The target was bS6m, a protein of the small subunit of the mitochondrial ribosome in Candida. The site lay where one of its helices runs alongside a stretch of β-strands, a surface mixing hydrophobic side chains with polar and charged ones.

Target sequence: MYYELFAIARITDPLNTAKEATKIASTVGKLILNNRGIIRDITSLGAKPLPQIISKEQERHFQGYHFIIGFDSSPNVQTQLLRTLRRDPRILRSSIMKHDLTHNLNPGTTIEQALRATK

The starting binder was a helical miniprotein of 89 residues: MSEEEKKKKKEEFKKELLEPKGDLEKELKKDGASDEEIEEIFKKALDYVKDFLEESYDNFLEYIVEAQFKGFKAVLVILNIFRKFFIEN

Predicted complex (target, then binder):
């Protein structure tokens, strides 16, 4: 199953806005890899104003670091991942969408496609 | 895993990593990576195989994420080679 994680991380250091997002994405990546998953893409959308003010951990948040992780996993791993992210105080928002695989008939060739893309 | 298994996986990983190294370095330069950043990416990948410590694994993953956040797309090849040799069923 191909999934796409969208997350907004708390910004705790204005000089390094990606600090918490990097730690979160590393934890997500480790969970996916340790459960036989594949990471297809990690994309930064950067620090952005939130569409709504978010109150979390008794603080108001006006911006967050937005990022996306594309991955393959079992439905159980995806559910575990979302549950873990929803309990993390560093995450202001998270969602996972199932992605349609009809556009990618050979997902097992991702490594080969990445190597061919280097040419 | 046993010490012999670690040694065997270490040798296979180095072979698989170093075979495409020239092409990977070219793609990382196209992605905007400096020579120092490229050297550090390969160093982080090899550091884990030296000691098999969870800290070295975590440091590698954080560095790969940072590289991806900077748009260094080719680092995913290194991550997937690493997955092939060091993440068991």

Its third helix lay along the target's helix. Binder E54 and D58 formed salt bridges with target K30, while binder Y57 and L61 packed against that lysine. Further along, binder V65 and F69 reached the area around target T22. From the fourth helix, binder L79, R83 and I87 gathered around target L33.

All the structures and effects described here were computed, by predicting each complex and evaluating its interface, and none was measured. Each candidate carried one or more substitutions in the binder and was compared with the reference, the best design up to that point.

Scoring of F69M + I87Y placed it far below the starting design in predicted binding. Binder F69 had filled a pocket lined by target A21, T22, I42, T43, S44, Y65 and F67. Methionine kept part of this packing but lost T22, T43 and S44, while the new tyrosine still met target L33. A flexible chain may fill the pocket less well than a flat ring, though the two substitutions were not separated.

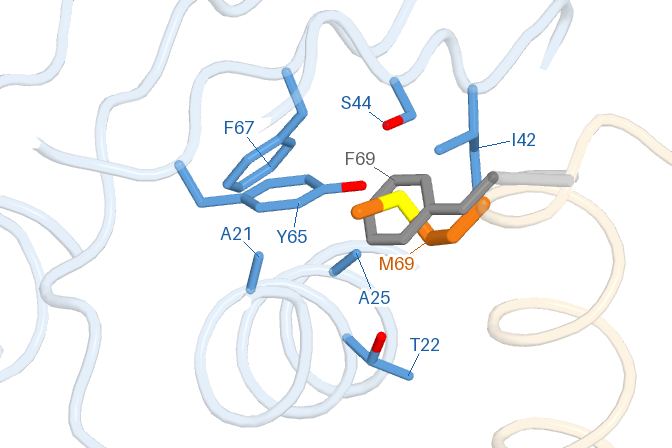
F69M beside target A21, T22, I42, Y65 and F67, with the old side chain in gray, the new one in orange and target residues in blue. Dashes in these pictures mark polar contacts in a single prediction; the text follows the consensus of the predictions, so the two can differ.

The R83Y variant showed poorer predicted binding. The arginine had packed against target L33 and I38 and hydrogen-bonded to the backbone of target R36 and G37. Tyrosine retained only L33, and binder E54 also lost its salt bridge. Arginine's long stem and hydrogen-donating tip probably suited this edge of the site better than a rigid ring did.

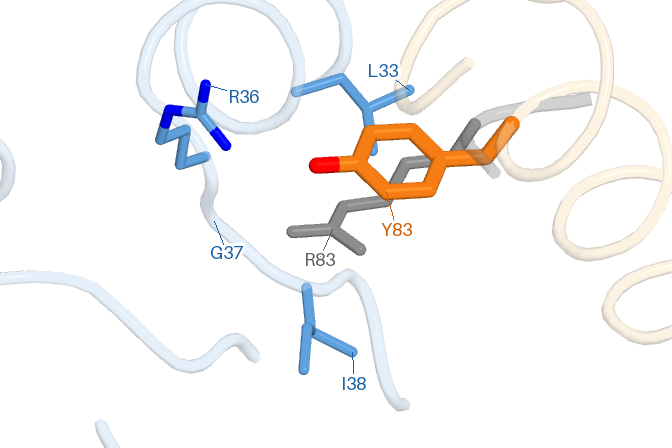
R83Y with target L33, R36, G37 and I38.

Under L24K + E66D, the modelled interface became much weaker. Binder position 24 had no stable contact with the target in either form. At position 66, the shorter aspartate only grazed target T22, against which glutamate had packed, and binder R83 lost its hydrogen bond to target R36. These changes seem small for such a drop. Replacing a leucine with a charge might also have disturbed the binder's own fold.

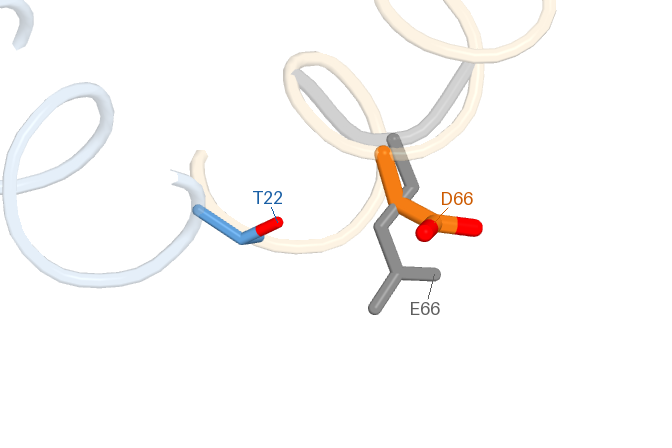
E66D with target T22.

E27P + D58N + E62D + F69T scored far below the reference, and no reliable bound arrangement was predicted, leaving no new contacts to examine. The substitutions removed the charge that binder D58 offered target K30, shortened a side chain resting on target T22, took the ring out of the pocket and put proline into the binder's first helix. Any of these could have contributed.

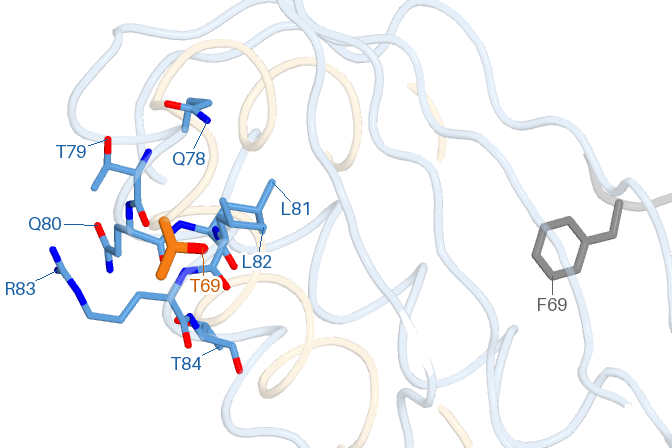
F69T, with the variant overlaid on the earlier design's pose and target residues Q78 to T84 drawn.

The E54D + L61I + V77I + I87V variant showed much poorer predicted binding. Shortening binder E54 cost its salt bridge to target K30, and valine at position 87 scarcely reached target L33. Meanwhile, binder I61 extended its packing from target K30 to S26 and L33, and binder I77 met target I111 and L115. The new contacts evidently did not make up for what was lost, although no single substitution could be blamed.

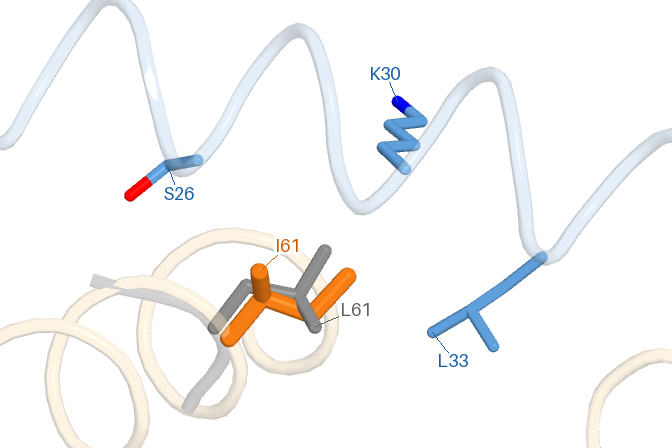
L61I with target S26, K30 and L33.

Under L79Q, the predicted interface weakened sharply, and the binder could no longer be placed with confidence. Leucine had sat against target L33 and I39, both hydrophobic. Glutamine is of similar size, but its amide needs hydrogen-bonding partners that those side chains cannot supply. As the only substitution, it suggested that this position needed to be nonpolar.

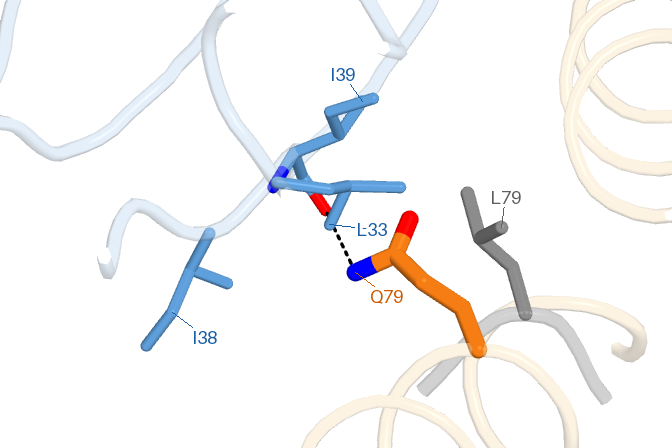
L79Q with target L33, I38 and I39.

Scoring put E54R + Y57W + N80L + R83S far below the reference, with no dependable model of the complex. Arginine at binder position 54 would bring a positive charge toward target K30, and tryptophan would add bulk beside it. Serine could not match the reach of binder R83 toward target L33 and I38, while binder N80 had only brushed target I39. Their separate effects remained unknown.

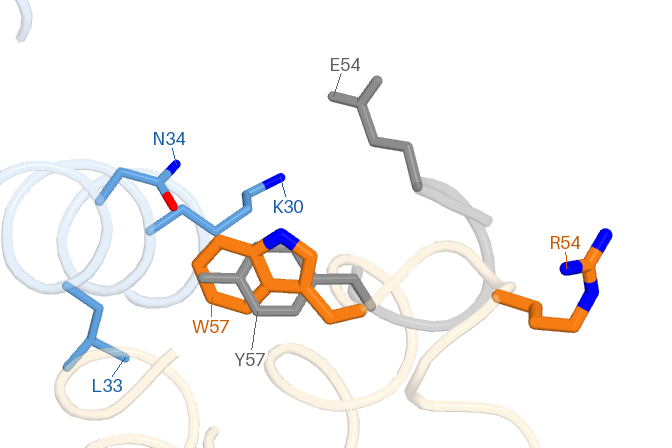
Y57W and E54R with target K30, L33 and N34.

The Y57H variant showed much poorer predicted binding, and its position on the target was uncertain. Tyrosine had lain against target K30 and hydrogen-bonded to target N34. Much of a lysine side chain is hydrocarbon, so the smaller, more polar histidine ring may have been a poor cover for it.

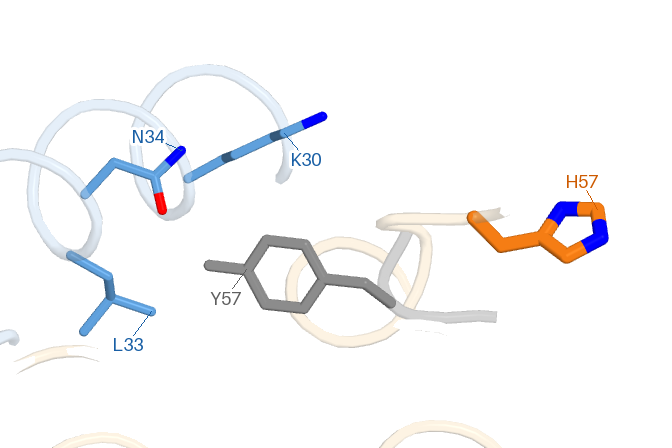
Y57H overlaid on the earlier design's pose, with target K30, L33 and N34.

Under E27D + F69I + V77F + N80V, predicted binding fell steeply and no convincing complex emerged. Of the binder residues replaced, only F69 had made substantial contact with the target. Isoleucine is hydrophobic but lacks the broad ring that had met target Y65 and F67, making it a plausible but unproven cause.

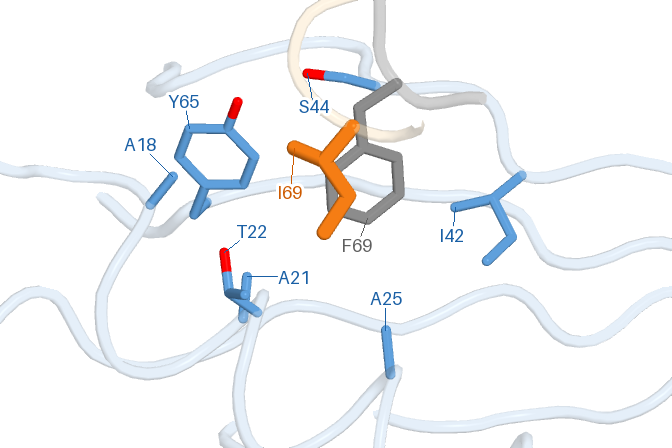
F69I with target A21, T22, I42, S44 and Y65.

L79I scored below the reference in predicted binding. Isoleucine stayed against target L33 but lost target I39. The penalty was milder than for glutamine, consistent with a need for both hydrophobicity and shape: leucine branches farther from the backbone, which probably helped it reach the strand.

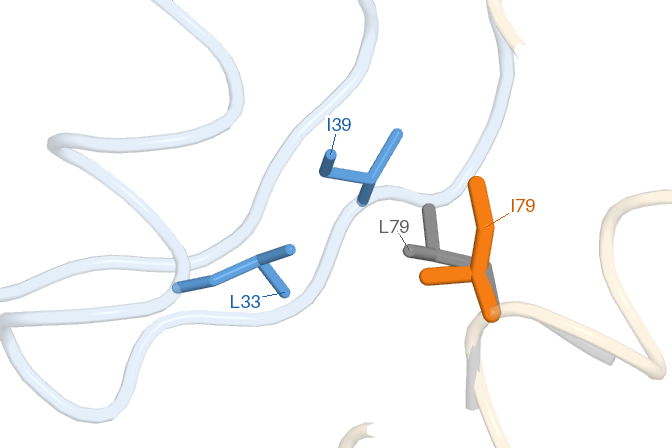
L79I with target L33 and I39.

The P20N + E27R + Q68H + I87V variant showed far poorer predicted binding, without a trustworthy placement on the target. Binder Q68 had packed on target I42 and binder I87 on target L33, whereas the two first-helix positions had no regular contacts. Packing may have suffered at either spot, or replacing the proline may have altered the binder's shape.

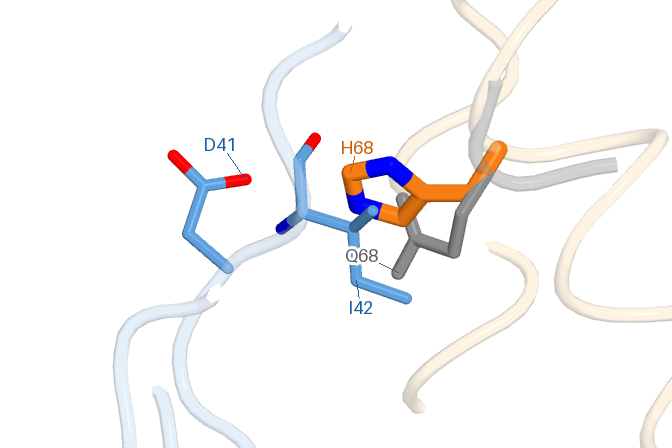
Q68H with target D41 and I42.

Under Y57L + V77I, the modelled interface became neither clearly stronger nor weaker, and the reference was retained. Leucine at binder position 57 only skimmed target K30 and could not hydrogen-bond to target N34. Binder I77 made no lasting contact, while binder Q68 gained a hydrogen bond to the backbone of target I42. The bond to N34 therefore looked dispensable, at least in this combination.

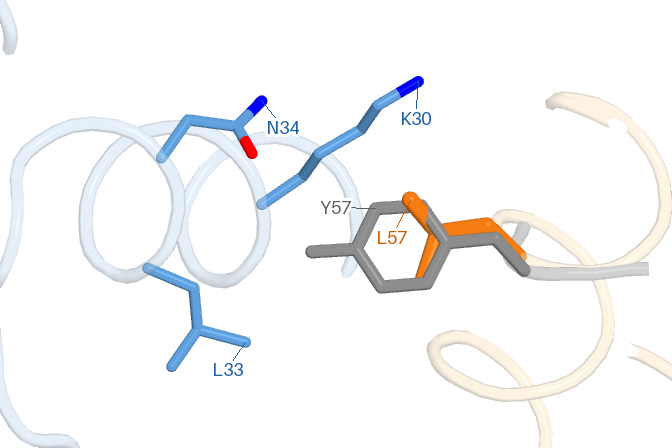
Y57L with target K30, L33 and N34.

Scoring of E27L + Y57F placed it above the reference in predicted binding, and it became the new reference. Phenylalanine kept the packing on target K30 while giving up the bond to N34, and binder L61 gained contact with target S26 and G29. Binder L27 had no steady contact with the target. Together with the histidine and leucine results, this suggested that a nonpolar surface mattered more at position 57 than hydrogen bonding, although an indirect contribution from E27L could not be excluded.

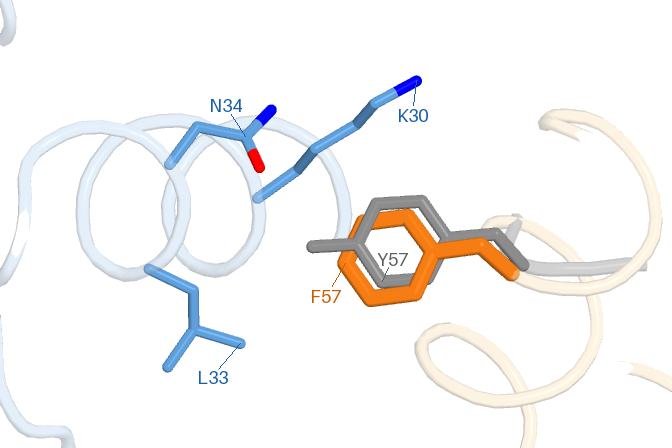
Y57F with target K30, L33 and N34.

The V65Y variant showed much poorer predicted binding and yielded no reliable complex. Binder V65 had nestled against target T22, A25 and S26, small residues that let the two helices approach closely. There was probably no room between them for a tyrosine ring.

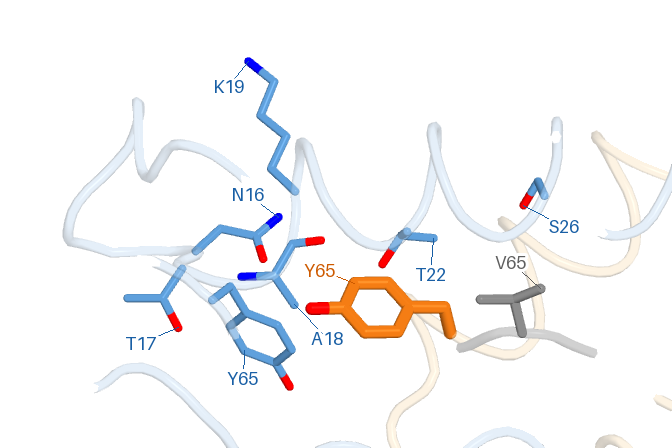
V65Y overlaid on the earlier design's pose, with target A18, K19, T22 and S26 among the residues drawn.

Under Q68L, the predicted interface became stronger, and the substitution was carried forward. In the reference, glutamine had packed on target I42 and hydrogen-bonded to its backbone. Leucine kept only the packing, and binder L76 gained contact with target R40, while binder L61 lost target S26 and binder R83 lost its bond to target R36. Pairing two hydrophobic side chains apparently outweighed those losses, perhaps because burying leucine costs less than stripping water from an amide.

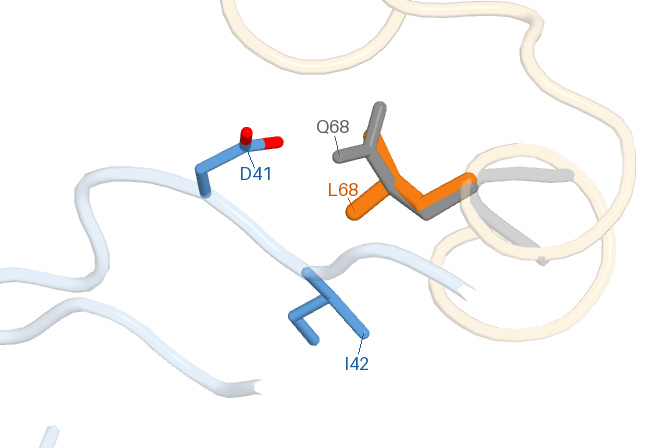
Q68L with target D41 and I42, the old binder overlaid on the new pose.

L27F + E54L + L68K + F69I scored far below the reference, with no credible binding arrangement predicted. It removed the acid at binder position 54 that paired with target K30, put a charge beside target I42 and again replaced the pocket's phenylalanine. Each was a plausible liability, and the change at position 27, away from the interface, could not be assessed separately.

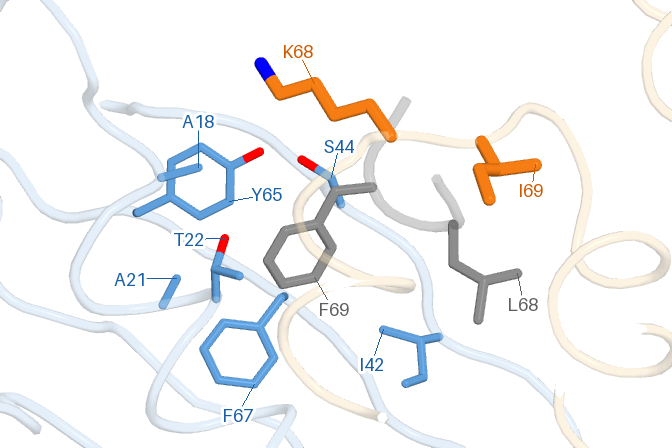
F69I and L68K overlaid on the earlier design's pose, with target A21, T22, I42, Y65 and F67.

The L61N + E62Q + L68W + L76I variant showed much poorer predicted binding, and its placement too was unresolved. Asparagine put a polar group where binder L61 had packed on target G29, K30 and L33, and tryptophan may have crowded target I42. The other substitutions altered residues resting on target T22 and R40, so the cause could not be narrowed down.

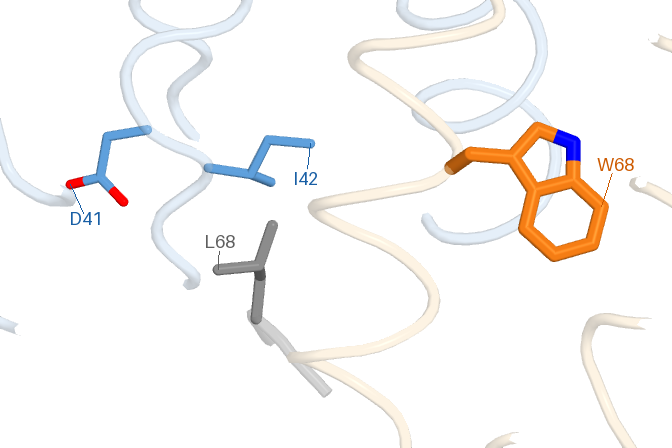
L68W overlaid on the earlier design's pose, with target D41 and I42.

Under K50E, the modelled interface was essentially unchanged, and the substitution was not kept. This position on the binder's second helix made no persistent contact with the target before or after, which probably explained why reversing its charge mattered so little.

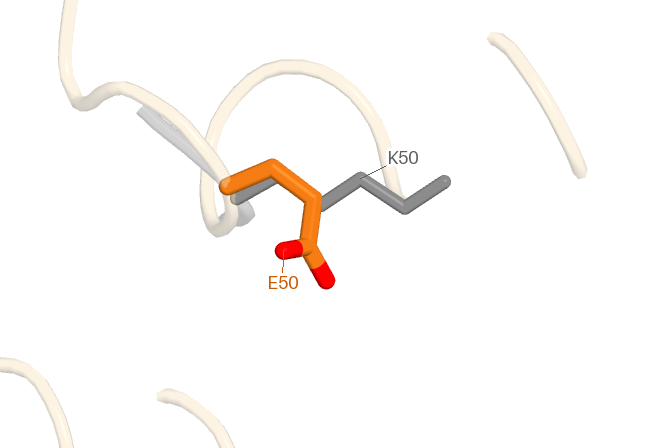
K50E, with no target residue near enough to be drawn.

Scoring of L27Q + V49A + L61I + Y63L placed it above the reference in predicted binding, and all four substitutions were kept. Only binder position 61 touched the target, where isoleucine packed on S26 and K30 in place of leucine's G29, K30 and L33. Binder E54 lost its salt bridge. These contacts did not explain the gain, and since L61I had also appeared in a much weaker candidate, it could not simply be given the credit.

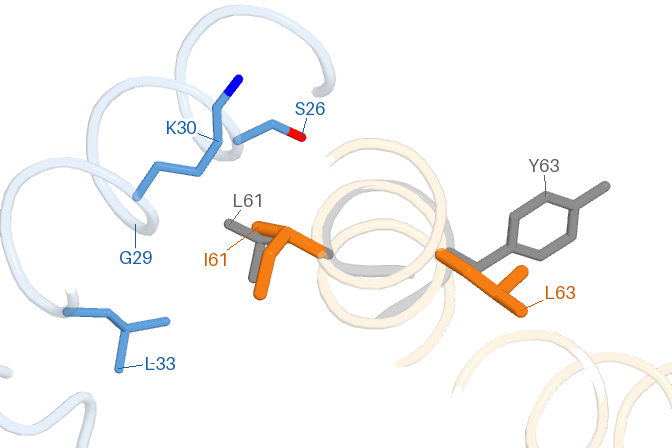
L61I and Y63L with target S26, G29, K30 and L33.

This was the best design overall, differing from the start by E27Q + V49A + Y57F + L61I + Y63L + Q68L. Its interface was modelled with confidence, and its predicted binding was far better than that of the starting design.

Final sequence: MSEEEKKKKKEEFKKELLEPKGDLEKQLKKDGASDEEIEEIFKKALDYAKDFLEESFDNFIELIVEALFKGFKAVLVILNIFRKFFIEN

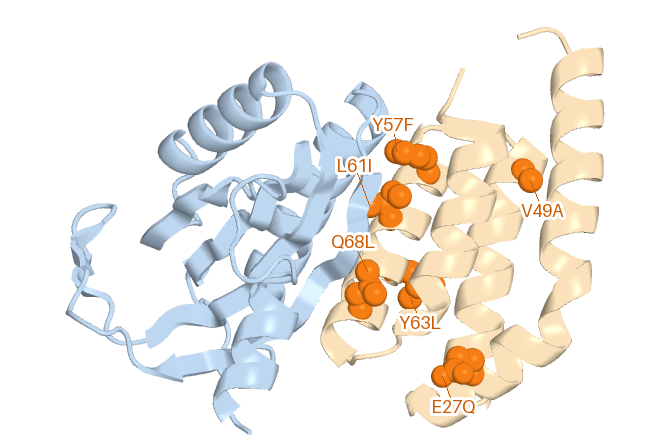
The whole final complex, with the target in pale blue, the binder in pale orange and side chains that differ from the start as orange spheres.

Overall, the predictions favored closely fitted nonpolar side chains along the binder's third helix. Position 65 suited a compact valine against target T22, A25 and S26, and position 68 suited leucine against target I42. Phenylalanine at 69 filled the pocket by target Y65 and F67; every candidate lacking it fared much worse, though each had other substitutions too. Target K30 was best accommodated by F57 and an aliphatic residue at 61, with binder D58 supplying a salt bridge. The second salt bridge, from binder E54, was absent from the best design.

On the fourth helix, the predictions favored leucine at 79 against target I39, arginine at 83 across target L33 and I38, and isoleucine at 87 on target L33. In the final model, binder L76 also packed on target R40 and D41, and binder K73 formed a salt bridge with target D41 and hydrogen bonds to target I42 and T43, although K73 itself was never varied.

The clearest things to avoid, each predicted to weaken binding on its own, were histidine at binder position 57, a bulky ring at 65, a polar or β-branched residue at 79, and tyrosine at 83. The predictions tolerated the loss of several hydrogen bonds, and generally favored designs that kept the hydrophobic surfaces closely matched.